Side-chain replacements in a minibinder against Mediator subunit 22

The target was subunit 22 of Mediator, the complex that links gene regulators to RNA polymerase II, from a rhabditid nematode. Its site was a largely helical surface, with hydrophobic side chains interspersed among polar and charged ones.

Target sequence: MSGVAGGASKKSSSRTMATKKLIIDEFKRRLRDNIKSLNDNFFHIIQAAKVNPDDNAYKNQTGKMTEFYTTKNEMAVRAQLMVRASDELLKLTADLKEFLILHDFHFLTHNIKQAEAQCEETLRQQSHQHNCLDSEVSNILFDLEREIAENFYLRHT

The binder was a 63-residue design with two helices, starting from this sequence: MSEAEEIIELLEDGIEDLAAAIRNINELADSVDPDDRPRLIRRVRRNARRASRNLQELLRRLS

The predicted pose of the binder on its target:
Amino acid sequence: MSGVAGGASKKSSSRTMATKKLIIDEFKRRLRDNIKSLNDNFFHIIQAAKVNPDDNAYKNQTGKMTEFYTTKNEMAVRAQLMVRASDELLKLTADLKEFLILHDFHFLTHNIKQAEAQCEETLRQQSHQHNCLDSEVSNILFDLEREIAENFYLRHT
Amino acid sequence: MSEAEEIIELLEDGIEDLAAAIRNINELADSVDPDDRPRLIRRVRRNARRASRNLQELLRRLS
Repeated sequence: MSGVAGGASKKSSSRTMATKKLIIDEFKRRLRDNIKSLNDNFFHIIQAAKVNPDDNAYKNQTGKMTEFYTTKNEMAVRAQLMVRASDELLKLTADLKEFLILHDFHFLTHNIKQAEAQCEETLRQQSHQHNCLDSEVSNILFDLEREIAENFYLRHT
Repeated sequence: MSEAEEIIELLEDGIEDLAAAIRNINELADSVDPDDRPRLIRRVRRNARRASRNLQELLRRLS
């Protein structure tokens, strides 16, 4: 029986390995997207916090209040995006645990290929909503920064 | 199986560090004392970098 595995089992084994690779690649993609979101939002939070502690930027009392509000709002928005990334990682953890509990590689790889296709569709829809939310958040931040600049930046010149 | 357990552990550790970083960001956003900000920034940086390191290690193990 093990001798027969050479030729015909090579195709069956190759198909099983290809499905397993697709599942691993999908986990890697989900993980990579969340690492990127974490790092991007962390970087922006640190930059926002560093720019606004400058006392010279806050010499004008009106400007100090406006920049404080803009900084606080940006940090709050970025924190919300990091919470979303955390929620996605929790879902990834649950999916990984379910995969490992089932134990049957051959039937699992076939069923996971079907579930992966469904997950990819769901992730595309969630990614679209997250992109729309990210765009909405960026527009809100841009509008706030522009409004602040028009009211205070021009007054400083 | 132990490899699978290590993968789950890296992911759970990353989530715990991320949750800690989020709590520290909320503290930073509510901070009105400029003397607290450098300490809070270091704490956010430490927890976020640890989360990223754990998740990057997970990526390496999945390849």

All structures and binding effects here were model predictions, and experiments might show something different. Each variant was built on the running best and compared with it. At first that was the starting design, which the model could not place on the target with confidence.

The first variant introduced I22R in the binder's first helix, where Ile22 had no reliable contacts to assign. The replacement was predicted to be harmful and was dropped. The binder's placement remained uncertain, so the contacts offered no explanation.

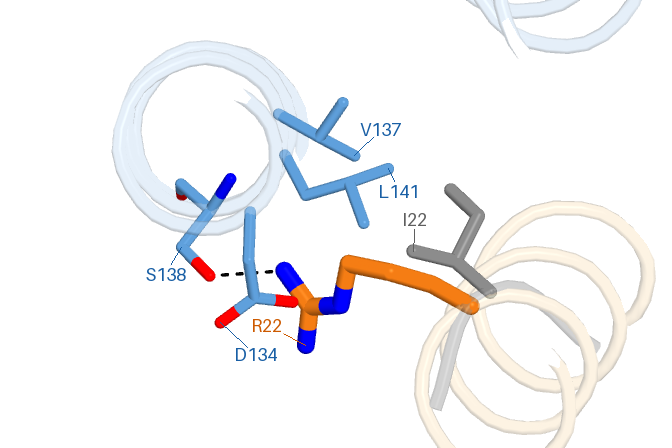
I22R near target Asp134, Val137, Ser138 and Leu141, with the old binder overlaid on the new pose; in all close-ups the old side chain is gray, the new one orange and the target's residues blue. Throughout, dashed lines are the polar contacts of just the one model drawn; only those that persist from model to model count as bonds in the text.

A48N and S52I came together in the second helix, where neither Ala48 nor Ser52 yet had a defined partner. The pair was predicted to be helpful and became the running best. The binder now docked convincingly, with Asn48 against target Phe42 and Ile52 against target Leu38 and Asn39. Exchanging a small hydroxyl side chain for a branched hydrocarbon plausibly suited the greasy surface around that leucine, although the two replacements were not tested separately.

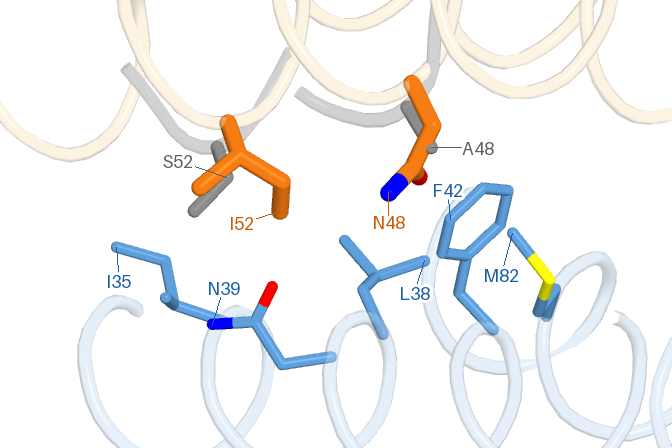
S52I and A48N with target Ile35, Leu38, Asn39, Phe42 and Met82.

Next came A4P, V32S and V44A. Ala4, at the start of the first helix, lay against target Leu100; Val32, in the connecting loop, grazed target Phe68; and Val44, in the second helix, rested on target Phe42. The set was predicted to be helpful, and all three were carried forward. Pro4 and Ala44 kept the same partners, while Ser32 made no consistent contact. Binder Ile7 gained target Leu96 and binder Ile25 gained target Phe42, though binder Arg45 lost target Ile46. The helices may have settled more closely, but no single replacement could be credited.

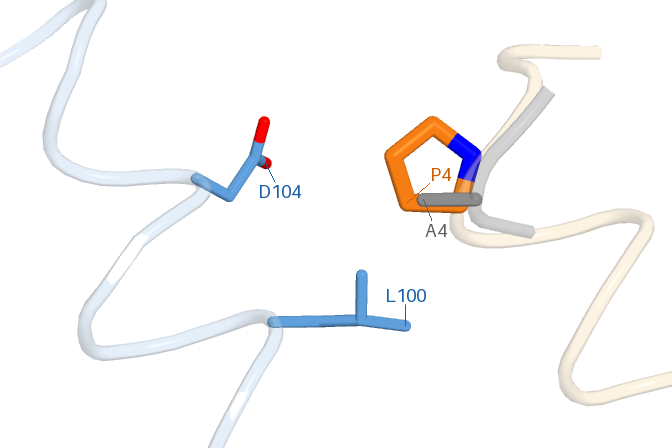
A4P with target Leu100 and Asp104.

E12Q and I52R altered one residue in each helix. Glu12 had formed a salt bridge with target Lys97, and Ile52 had nestled among target Ile35, Leu38 and Asn39. The prediction was that this would be very harmful. The model could no longer place the binder reliably. Glutamine lacks the charge for a salt bridge and arginine brings charge to a mostly nonpolar patch, so either could have been responsible.

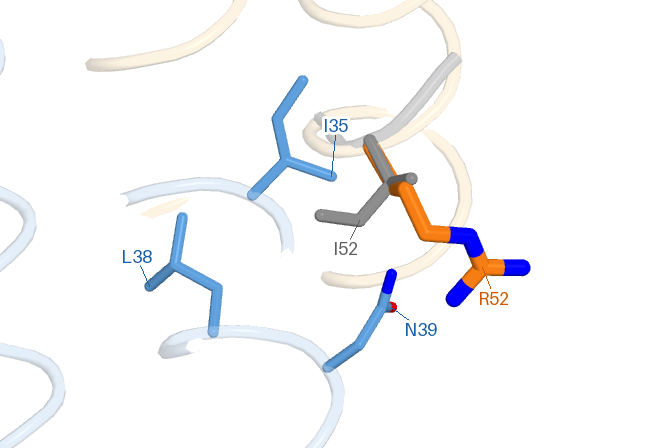
I52R, overlaid on the earlier pose, with target Ile35, Leu38 and Asn39.

R45E reversed the charge of a second-helix residue that leaned on target Phe42. It was predicted to be harmful. Glu45 still reached that ring and added target Ile46, while binder Pro4 picked up target Phe105, so lost contacts were not the explanation. A carboxylate may have been a poorer neighbor for these hydrophobic residues than the long arginine side chain.

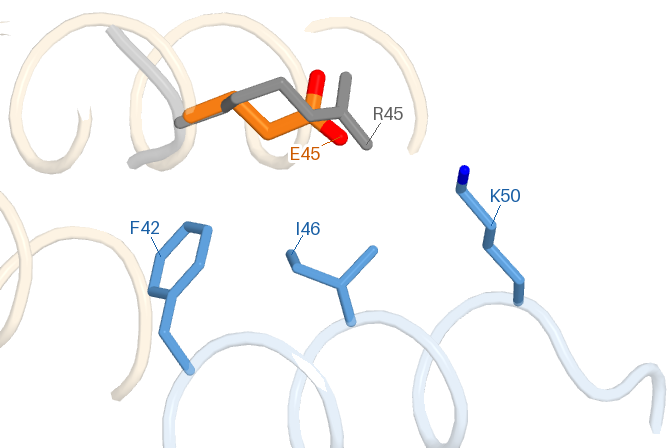
R45E with target Phe42, Ile46 and Lys50.

I52L substituted an isomer for the isoleucine lying against target Ile35, Leu38 and Asn39. This was predicted to be harmless, with no real gain, and Ile52 stayed. Leu52 retained only target Asn39 as a clear partner. Its similar size and hydrophobicity probably mattered more than its exact branching.

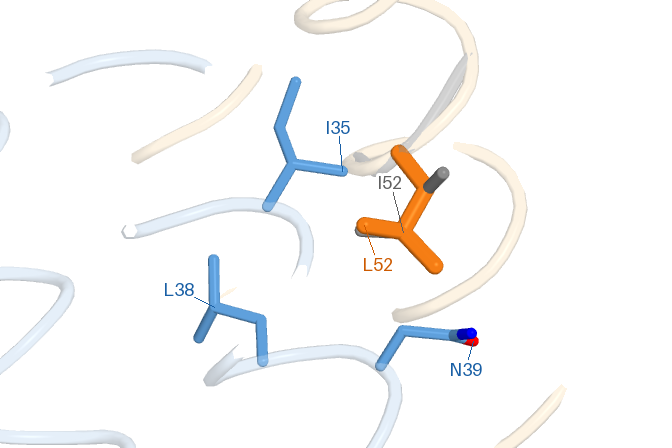
I52L with target Ile35, Leu38 and Asn39, the old binder overlaid on the new pose.

P4I replaced the proline that sat against target Leu100. The model predicted a harmful effect. Ile4 held that contact and extended to target Asp104, but binder Ile8 lost target Leu96. The bulkier residue may have propped this end of the helix away from the surface.

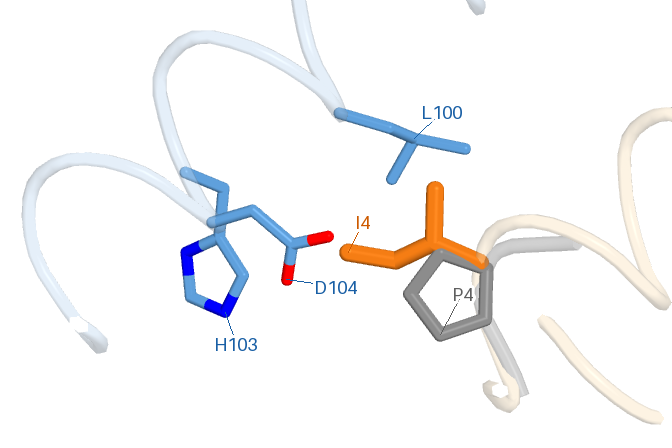
P4I with target Leu100, His103 and Asp104.

I25W enlarged a first-helix residue lodged among target Phe42, Ile45 and Met82. The replacement was predicted to be very harmful, leaving no trustworthy docking arrangement. Tryptophan is hydrophobic too, so the likely problem was fitting its rigid double ring into the space that isoleucine had filled.

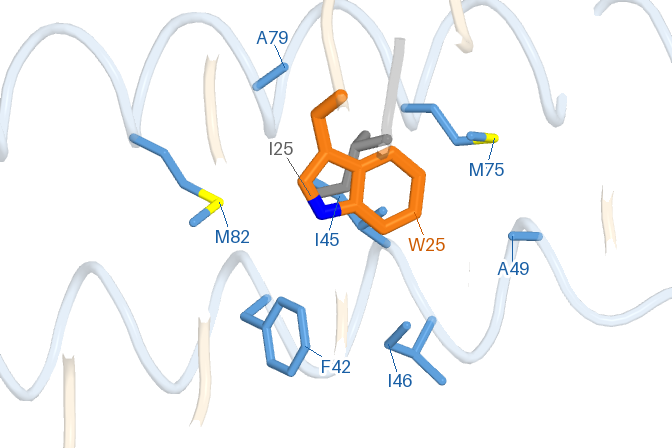
I25W with target Phe42, Ile45, Ile46, Ala49, Met75, Ala79 and Met82.

Further back along that helix, I15K changed the residue covering target Leu89 and Leu90. A very harmful effect was predicted, and the binder's position became uncertain. Burying a lysine amine against leucines would strip away its water without supplying a countercharge, which was the probable cost.

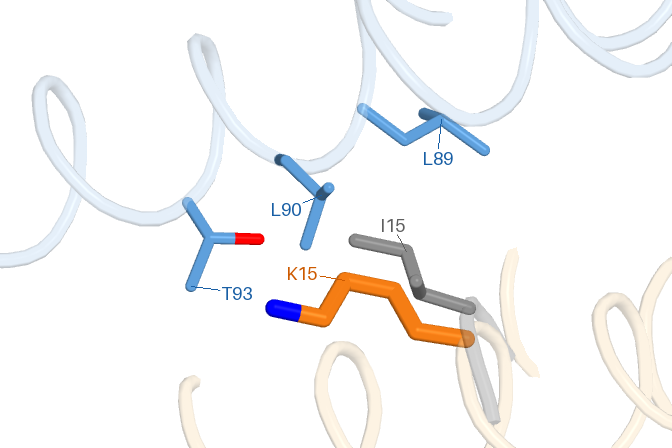
I15K with target Leu89, Leu90 and Thr93.

I25V was paired with L58Y. Ile25 had occupied the pocket formed by target Phe42, Ile45 and Met82, and Leu58, late in the second helix, had touched target Leu31. Together they were predicted to be very harmful. No dependable complex emerged. Valine may have underfilled the pocket, or tyrosine may have crowded the other site.

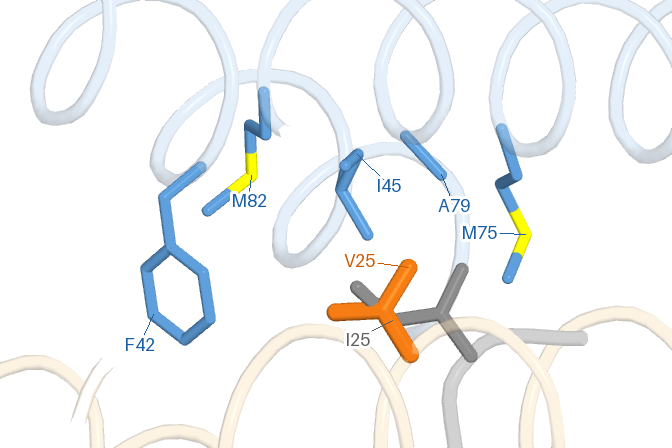
I25V with target Phe42, Ile45, Met75, Ala79 and Met82.

L62T shortened a residue near the binder's C-terminus that lay along target Lys28. It was predicted to be very harmful. Thr62 still touched the lysine and made a hydrogen bond to it involving the backbone, but the binder moved. Its Ile7, Ile52 and Leu59 lost target Leu96, Ile35 and Lys28, respectively, while its Glu12 gained target Thr93. Leucine's nonpolar bulk had apparently helped seat the whole binder, and a hydrogen bond did not make up for it.

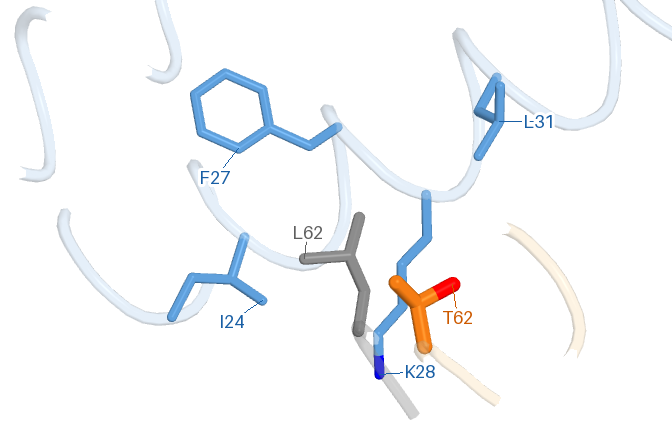
L62T with target Ile24, Phe27, Lys28 and Leu31.

Another variant combined I25F, A44G and S63A. Ile25 had contacted target Phe42, Ile45 and Met82, Ala44 had rested on the same phenylalanine, and the terminal Ser63 had brushed target Lys28. The combination was predicted to be harmful. Phe25 kept the pocket contacts, Gly44 had no lasting partner, and Ala63 only skimmed target Lys28 and Ile112. The binder shifted, gaining contacts with target Phe105 and Ile46 but losing those between its Ile7 and target Leu96 and between its Asp30 and target Lys72, a salt bridge. The larger ring or the helix-weakening glycine could have been the cause.

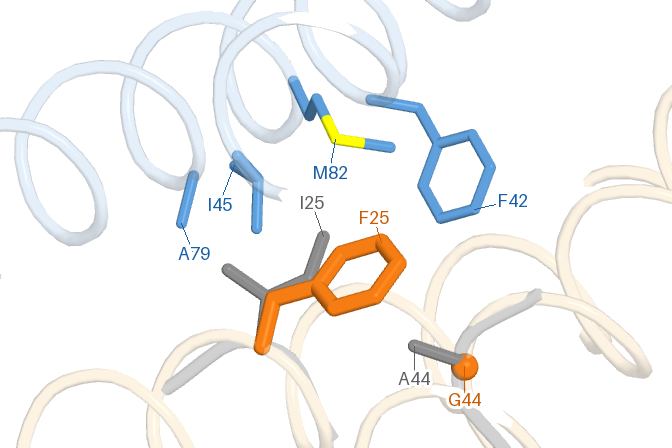
I25F and A44G with target Phe42, Ile45, Ala79 and Met82, the old binder overlaid on the new pose.

I8D, L28Y and S63Q were then made together. In the first helix, Ile8 had lain across target Leu96, Lys97 and Leu100, and Leu28 against target Met75; Ser63 had only a glancing contact with target Lys28. This set was predicted to be very harmful, and the model lost confidence in the docking. An aspartate between leucines was a natural suspect, even with a lysine nearby, though the bulky tyrosine might also have contributed.

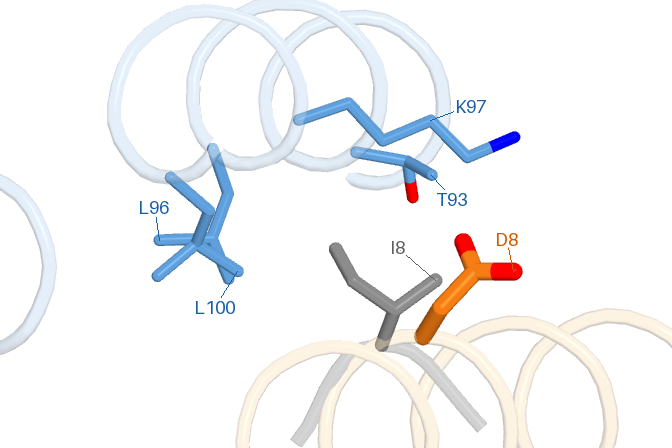
I8D with target Thr93, Leu96, Lys97 and Leu100.

L58E put an acid in place of the leucine touching target Leu31. The predicted effect was harmless, essentially neutral, and the running best was unchanged. The binder moved, but Glu58 maintained the contact. This position was probably exposed enough for glutamate to offer its methylene groups while keeping its charge in water.

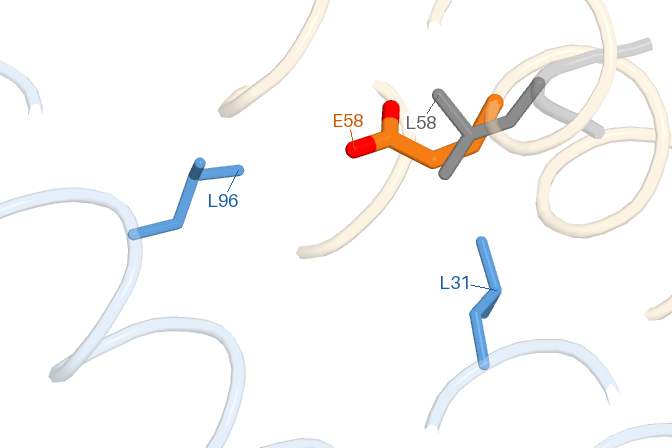
L58E with target Leu31 and Leu96.

L11T, I25Q and L58V formed the next variant. Leu11, in the first helix, had contacted target Leu89, Leu92 and Thr93; Ile25 had filled its pocket beside target Phe42; and Leu58 had met target Leu31. The three were predicted to be very harmful. The binder had no reliable placement. Since position 58 had tolerated glutamate, the added polarity at 11 and 25 seemed the likelier cause, though neither was isolated.

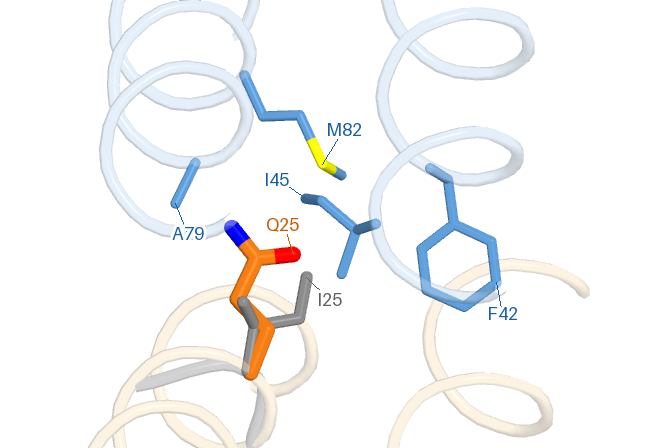
I25Q, overlaid on the earlier pose, with target Phe42, Ile45, Ala79 and Met82.

N26Y changed a first-helix asparagine that only just reached target Ala79. It was predicted to be very helpful and became the running best. Tyr26 lay firmly against that alanine, and binder Ile41 gained target Ile46. Alanine's small side chain presumably left room for a broad ring to cover surface that asparagine had left open.

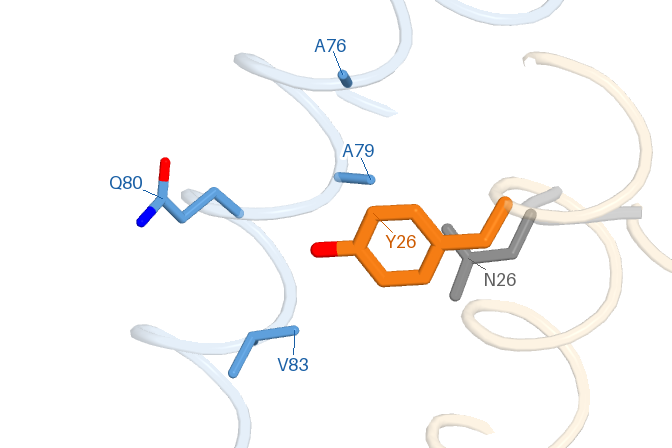
N26Y with target Ala76, Ala79, Gln80 and Val83.

Y26N, N48V and I52S followed. Tyr26 had covered target Ala79, Asn48 had touched target Phe42, and Ile52 had sat among target Ile35, Leu38 and Asn39. The outcome was predicted to be very harmful. Val48 reached target Leu38 as well as Phe42, but Asn26 and Ser52 only grazed their former partners. The binder shifted, and its Leu28 lost target Ala49. Removing the tyrosine undid a known predicted gain, and shrinking residue 52 probably added to the loss; valine's own effect could not be separated.

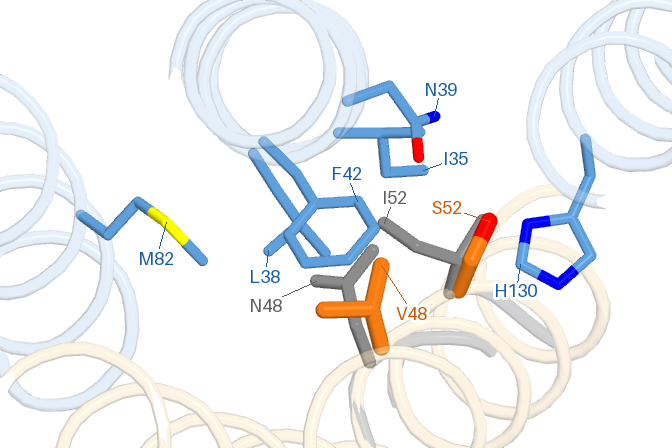
N48V and I52S with target Ile35, Leu38, Asn39, Phe42, Met82 and His130, the old binder overlaid on the new pose.

L18V and A29I both lay in the first helix, where Leu18 touched target Leu38 and Ala29 touched target Met75. The pair was predicted to be harmless but offered no advantage, and was not kept. Val18 preserved its contact. Ile29 kept target Met75 and added target Ala76 and a backbone hydrogen bond with target Lys72, while binder Asp30 lost its salt bridge to that lysine. These gains and losses may have cancelled.

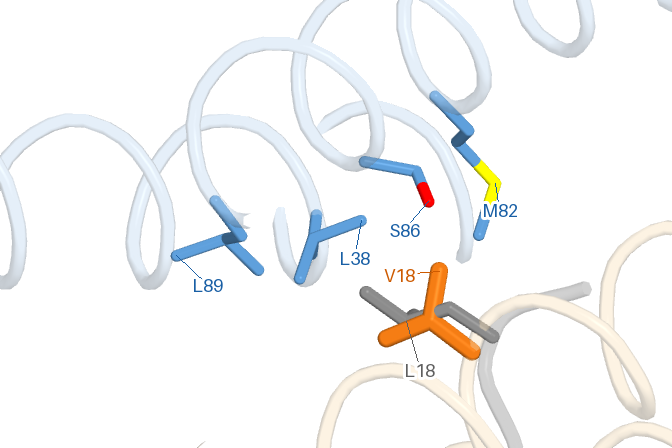
L18V with target Leu38, Met82, Ser86 and Leu89.

The best design overall was therefore the N26Y variant, which also carried A4P, V32S, V44A, A48N and S52I. It was predicted to be far better than the start, with a confidently modelled interface.

Final sequence: MSEPEEIIELLEDGIEDLAAAIRNIYELADSSDPDDRPRLIRRARRNNRRAIRNLQELLRRLS

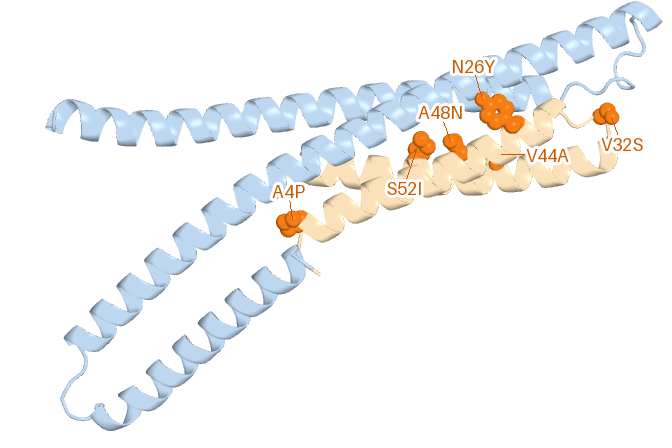
The final complex, with the target pale blue, the binder pale orange and the side chains that differ from the start as orange spheres.

The predictions favored a continuous hydrophobic face across both binder helices. On the first, Ile8, Leu11 and Ile15 covered the target stretch from Leu89 to Leu100, Ile25 fitted between target Phe42, Ile45 and Met82, and the ring of Tyr26 covered target Ala79. On the second, isoleucine or leucine suited position 52, Leu55 and Leu59 lay against target Leu31, and Leu62 lay along target Lys28. Binder Glu12 and Asp30 added salt bridges to target Lys97 and Lys72, though their individual worth was untested. Proline was preferred to isoleucine at binder position 4 and arginine to glutamate at 45, while 58 accepted an acid.

The predictions argued against charge at binder position 15, tryptophan at 25 and threonine at 62, and, less directly, against polar residues at 8, 11, 25 and 52. Extra bulk was favored where a small target residue left room for it, while the established hydrophobic contacts generally did best with side chains of their existing size and character.